User: An arginine on one helix of this target, a bacterial response regulator receiver protein, meets both acidic and hydrophobic side chains of a minibinder. How do the chains fit together?

Target: MTKKLHEPLLVVEDSNEDFRMLQRLMRLMSVQNPIHRCTNGDEVLEFLYQQGSDAHSKGENLPNSKVALRPSVILLDLNLPGIDGRDILDRLKQDKSFKEIPIVVFTTSSNPKDIELCYQKGANGYLVKPMDAQELKKTIQAFVDYWLDANMPPVLD

Starting binder: DLDIEEIEELVEDLIDEAQEYLEYFEENGDDEDFEVDEEEVEEFIEDAEDEADDIVELIEDNEEYRELEDELEEAMIPFLYPIYSFLRRRR

Advisor: Every structure and binding outcome here is a computed prediction, not a measurement. That arginine is target Arg24, which forms salt bridges with binder Asp53 and Glu73 and lies against binder Ile77 and Leu80. Target Arg20 and Arg27 flank it. Binder Tyr81 nestles among target Met21, Leu136 and the stretch from Pro130 to Ala133.

User: With this binder as the working design, the first trial changes glutamate 73 to tryptophan and tyrosine 81 to leucine. What happens?

Advisor: Predicted binding is reduced, so neither stays. Tryptophan cannot keep the salt bridges to target Arg24 and Arg27, nor leucine the hydrogen bond to target Pro130's backbone. Either loss could matter, but the new complex is too uncertain to inspect.

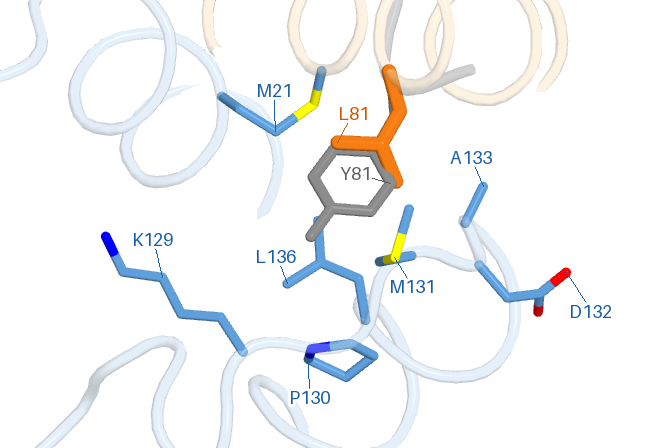
Tyrosine 81 to leucine is shown near target Met21 and Pro130, with the old side chain gray, the new one orange and target residues blue. Dashes in these pictures mark polar contacts in a single prediction; the text follows the consensus of the predictions, so the two can differ.

User: What about methionine 76 to tryptophan with leucine 80 to valine?

Advisor: Predicted binding is greatly reduced, and no reliable structure emerges. Binder Met76 only grazes target Arg24, while Leu80 rests on target Met21 and Arg24. Added bulk or lost reach may spoil that fit.

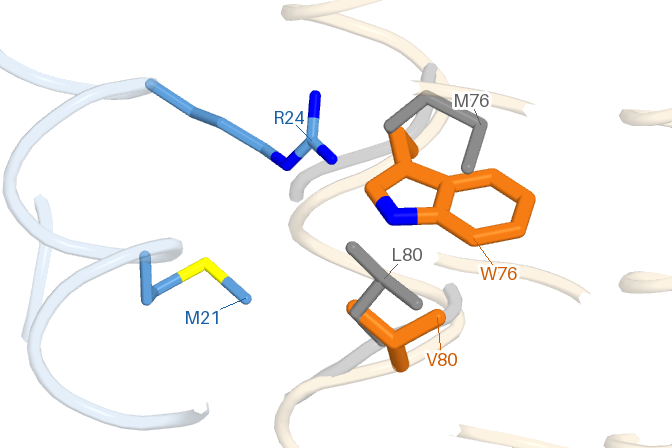
Methionine 76 to tryptophan and leucine 80 to valine appear beside target Met21 and Arg24.

User: And aspartate 53 to glutamate with isoleucine 77 to methionine?

Advisor: The pair sharply reduces predicted binding. Binder Asp53 pairs with target Arg20, Arg24 and Arg27, and Ile77 fits against target Met21, Arg24 and Leu25. Both replacements preserve chemical character but reach farther, so length may be the problem, though their placement is uncertain.

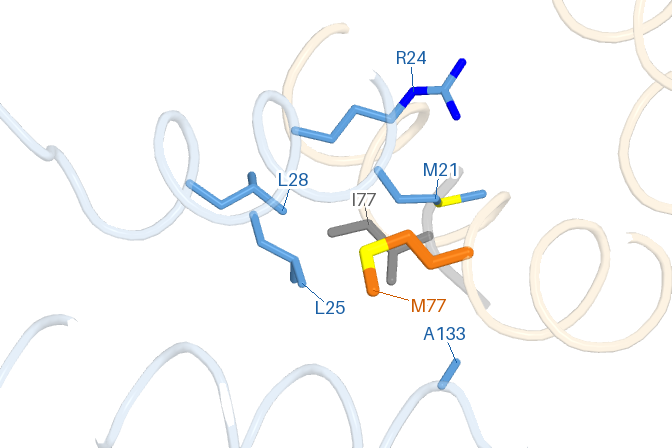
Isoleucine 77 to methionine is drawn with target Met21, Arg24 and Leu25.

User: How do glutamate 49 to isoleucine and tyrosine 84 to isoleucine fare?

Advisor: Predicted binding is essentially unchanged, and the working design stands. Binder Ile49 gives up the salt bridge to target Arg20 but adds contact with target Met21, perhaps compensating. Binder Ile84 touches target Glu17 and Met21, as tyrosine does.

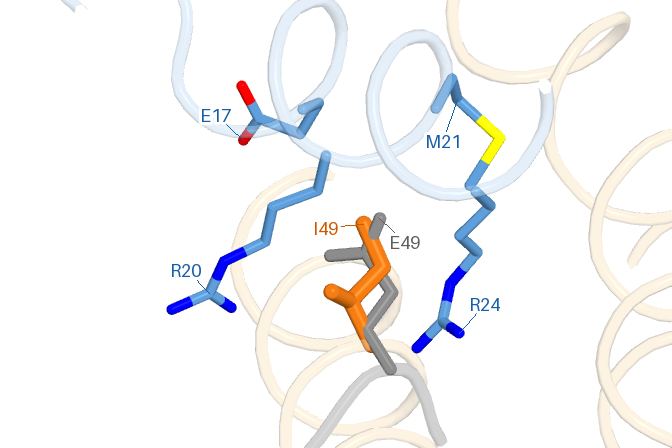
Glutamate 49 to isoleucine appears with target Arg20, Met21 and Arg24.

User: What follows from glutamate 73 to arginine and leucine 80 to isoleucine?

Advisor: A large reduction in predicted binding, with no dependable geometry. A positive charge replaces the partner of target Arg24 and Arg27, plausibly repelling them. Isoleucine's branching near target Met21 could also contribute.

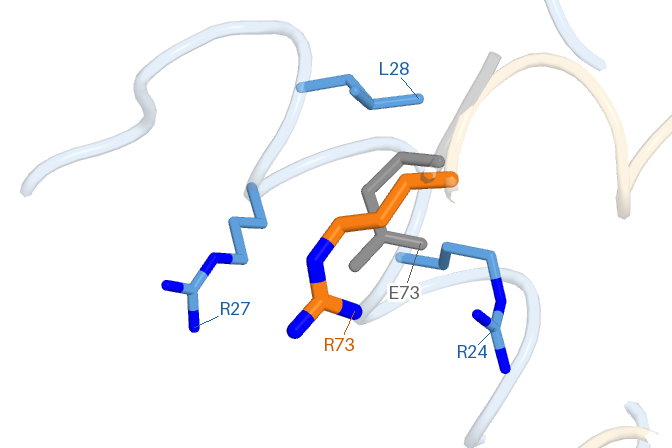
Glutamate 73 to arginine is shown with target Arg24, Arg27 and Leu28.

User: Another trial combines glutamate 73 to leucine, proline 78 to arginine and tyrosine 81 to valine. The result?

Advisor: Predicted binding stays about level, so none is kept. Binder Leu73 trades salt bridges for packing against target Arg24, Arg27 and Leu28, and position 78 still only brushes target Ala133. Binder Val81 holds target Met21, Ala133 and Leu136 but loses the loop around Pro130. A new hydrogen bond from binder Tyr84 to target Ser15 may partly offset this.

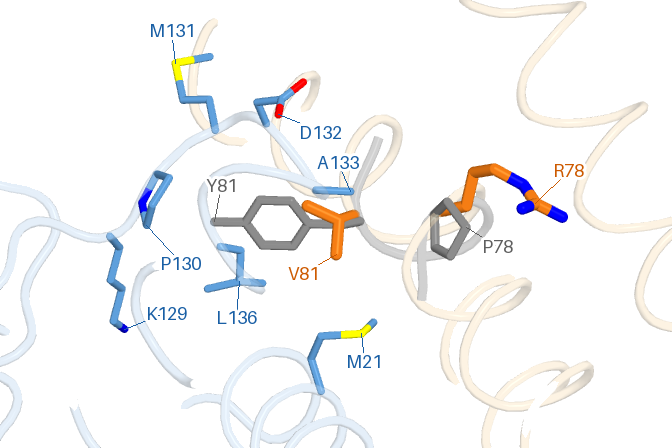
Tyrosine 81 to valine and proline 78 to arginine appear with target Met21, Pro130 and Ala133.

User: What about glutamate 49 to glutamine and isoleucine 77 to valine?

Advisor: Predicted binding is improved, and both enter the working design. Binder Gln49 exchanges the salt bridge with target Arg20 for another hydrogen bond to target Arg24. The smaller Val77 still reaches target Met21, Arg24 and Leu25, while binder Met76 settles against Arg24. The helices may seat more comfortably, but neither replacement can be credited alone.

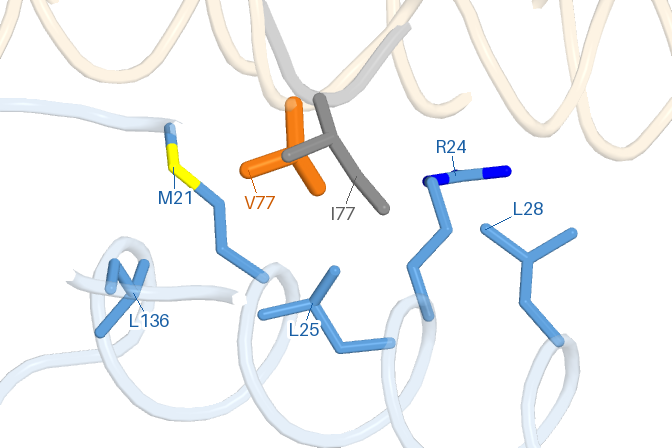
Isoleucine 77 to valine is drawn among target Met21, Arg24 and Leu25.

User: From there, glutamine 49 to glutamate with glutamate 73 to proline?

Advisor: Predicted binding is strongly reduced, and the binder's position becomes unclear. Besides the reversal at 49, proline removes a salt bridge to target Arg24 and, lacking a backbone amide hydrogen, may distort the binder's third helix.

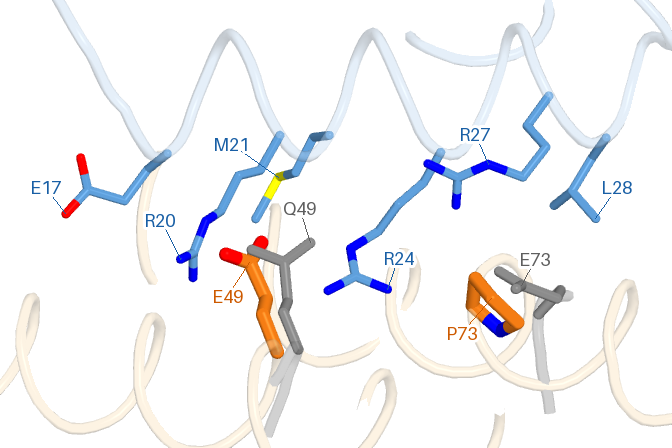
Glutamine 49 to glutamate and glutamate 73 to proline appear with target Arg20, Arg24 and Leu28.

User: And alanine 52 to glutamine with glutamate 73 to glutamine?

Advisor: This greatly reduces predicted binding. Both new glutamines hydrogen-bond to target Arg24, which loses its salt bridge with binder position 73 and a hydrogen bond with binder Gln49. Crowding around the arginine is possible, but the contacts hardly explain so large a drop.

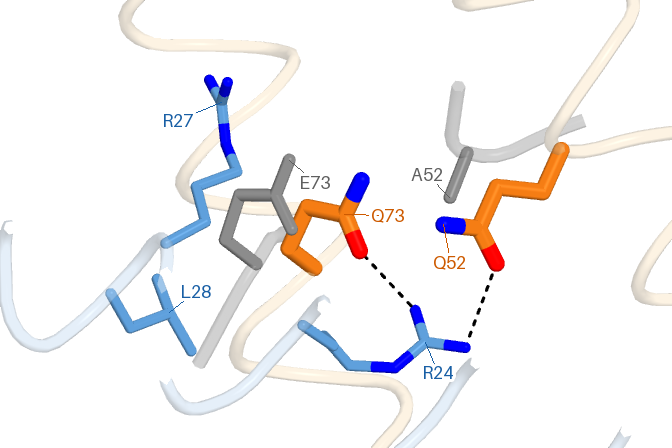
Alanine 52 to glutamine and glutamate 73 to glutamine are shown with target Arg24, Arg27 and Leu28.

User: What comes of aspartate 1 to serine, glutamate 73 to asparagine and serine 85 to asparagine?

Advisor: Improved predicted binding, so all three carry forward. Binder Asn73 swaps the salt bridge with target Arg24 for a hydrogen bond and packing. Binder Asn85 keeps serine's bond to target Met131's backbone, and position 1 makes no lasting contact. Binder Glu74 also gains a salt bridge to target Lys137, so the benefit may be partly indirect.

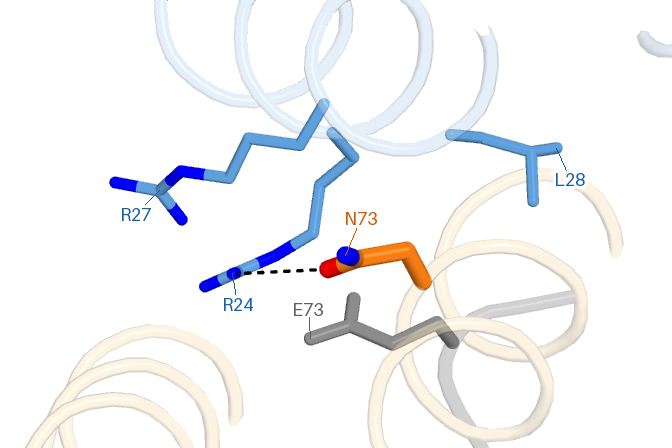
Glutamate 73 to asparagine appears beside target Arg24, Arg27 and Leu28.

User: How about aspartate 50 to valine, aspartate 53 to tyrosine and asparagine 73 to tryptophan?

Advisor: Predicted binding is heavily reduced, leaving no trustworthy arrangement. The binder loses acidic partners for target Arg20, Arg24 and Arg27 and adds bulky rings nearby, probably harming both charge pairing and fit.

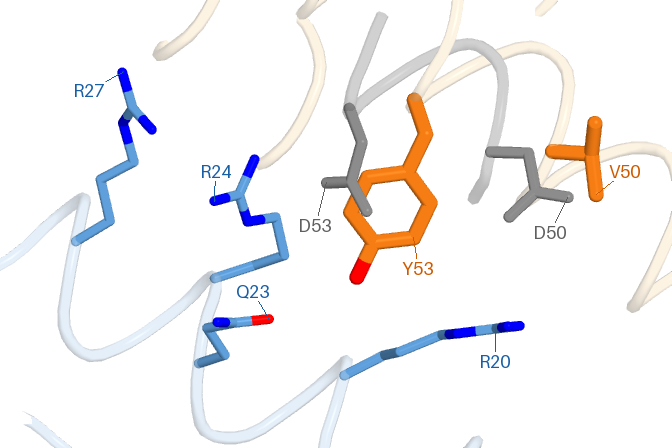
Aspartate 50 to valine and aspartate 53 to tyrosine are drawn with target Arg20, Arg24 and Arg27.

User: And asparagine 73 to leucine with asparagine 85 to valine?

Advisor: Here predicted binding is reduced. Binder Leu73 leaves target Arg24 for Arg27 and Leu28, and Val85 touches target Met131 without bonding to its backbone. Nonpolar contact apparently fails to repay the lost hydrogen bonds, though salt bridges to target Arg27 and Lys137 also disappear.

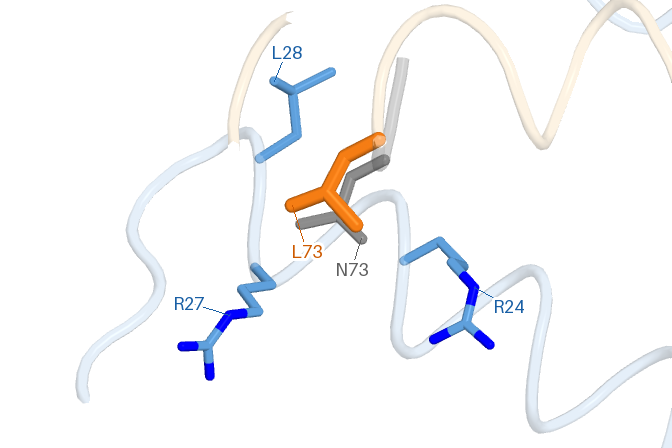
Asparagine 73 to leucine is shown with target Arg24, Arg27 and Leu28.

User: What do proline 78 to glutamate and tyrosine 84 to phenylalanine do?

Advisor: They improve predicted binding and join the working design. Binder Phe84 still lies against target Glu17 and Asp18, without tyrosine's hydrogen bonds to target Ser15 and Asp18. Binder Glu78, like proline, scarcely reaches target Ala133. Removing proline may steady the helix, but the contacts offer no clear explanation.

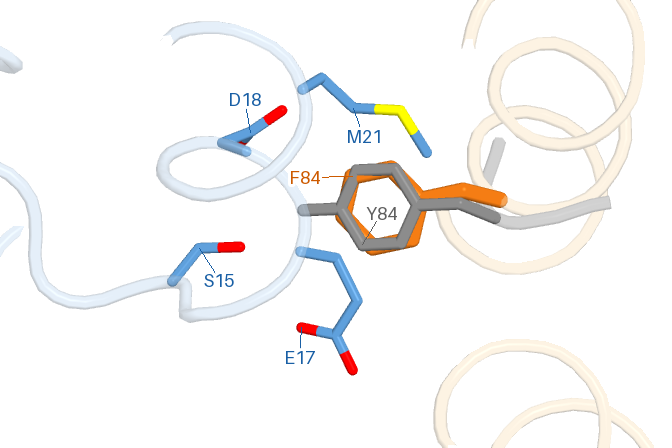
Tyrosine 84 to phenylalanine appears with target Ser15, Glu17 and Asp18.

User: What about glutamate 74 to asparagine and phenylalanine 84 to methionine?

Advisor: Predicted binding is much the same, and neither is adopted. Binder Asn74 meets target Lys137 through a hydrogen bond instead of a salt bridge. Flexible Met84 covers target Glu17 and Asp18 and adds Met21, suggesting a ring is optional.

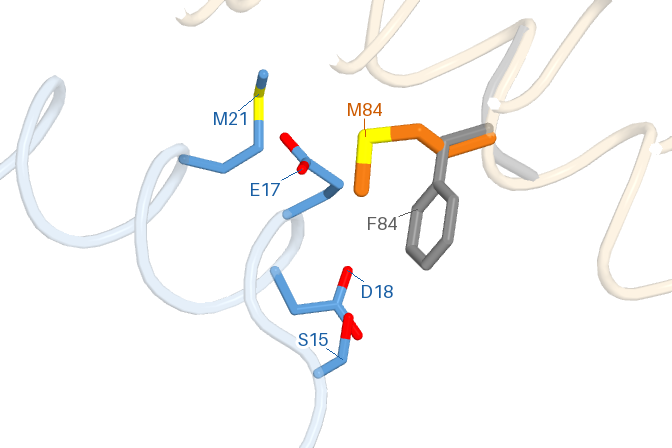
Phenylalanine 84 to methionine is drawn with target Glu17, Asp18 and Met21.

User: And glutamine 49 to aspartate with valine 56 to glutamate?

Advisor: There is little change in predicted binding, so the working design stays. Binder Asp49 gains salt bridges to target Arg20 and Arg24 but approaches the negative target Glu17, which may cancel the gain. Binder position 56 still only skims target Arg27.

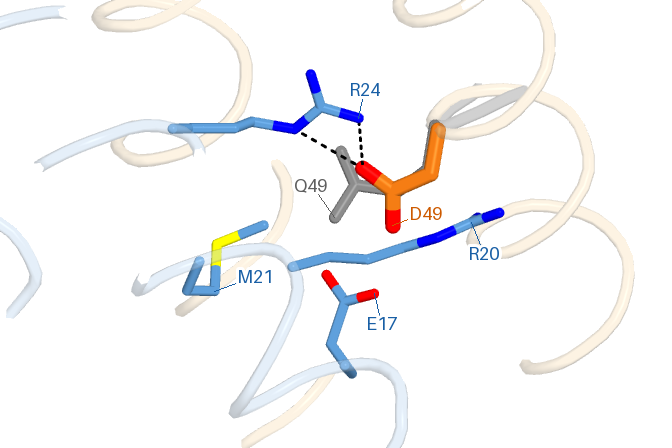
Glutamine 49 to aspartate appears with target Glu17, Arg20 and Arg24.

User: How does glutamate 46 to glutamine fare with valine 56 to glutamate?

Advisor: Predicted binding is about unchanged, and neither is retained. Binder position 46 remains peripheral. Binder Glu56 now forms salt bridges with target Arg24 and Arg27, while binder Val77 loses contact with Arg24. Surface charge pairs compete with water, which may limit their value.

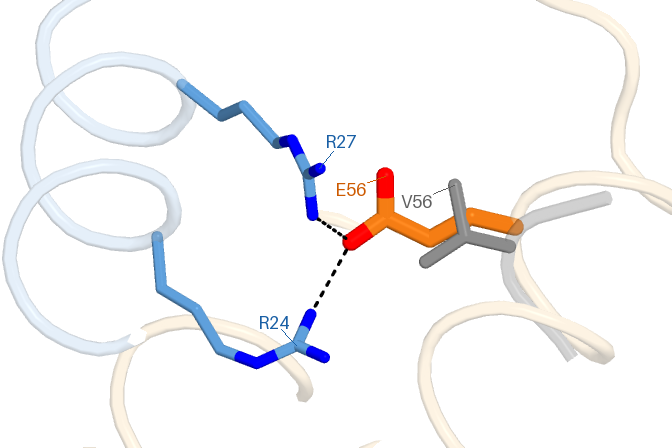
Valine 56 to glutamate is shown beside target Arg24 and Arg27.

User: Which design comes out best?

Advisor: The one carrying Ser1, Gln49, Asn73, Val77, Glu78, Phe84 and Asn85, whose predicted binding is greatly improved over the start.

Final binder: SLDIEEIEELVEDLIDEAQEYLEYFEENGDDEDFEVDEEEVEEFIEDAQDEADDIVELIEDNEEYRELEDELNEAMVEFLYPIFNFLRRRR

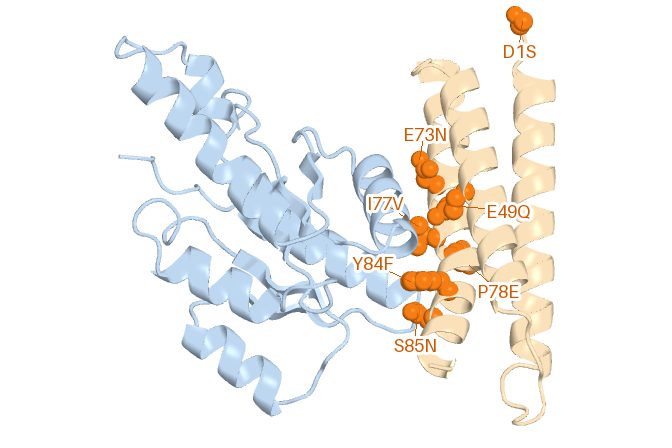
The final complex shows the target in pale blue and the binder in pale orange, with side chains that differ from the start as orange spheres.

User: So what does this target want from a binder?

Advisor: The predictions favor short acids at binder positions 50 and 53 facing target Arg20 and Arg24, with neutral hydrogen-bonding partners at 49 and 73. They favor compact valine at binder 77 against target Met21 and Leu25, a hydrophobic side chain at 84, and a polar one at 85 that bonds to target Met131's backbone. Binder Tyr81 covers the target's Pro130 loop, though valine is tolerated in one combination, while binder Glu74 and Arg88 pair with target Lys137 and Asp18.

They disfavor combinations that put arginine, proline or tryptophan at binder 73, enlarge 52, 53 or 76, or replace Leu80. Extra salt bridges alone promise no gain. Because every trial combines replacements, each single-position preference remains an inference.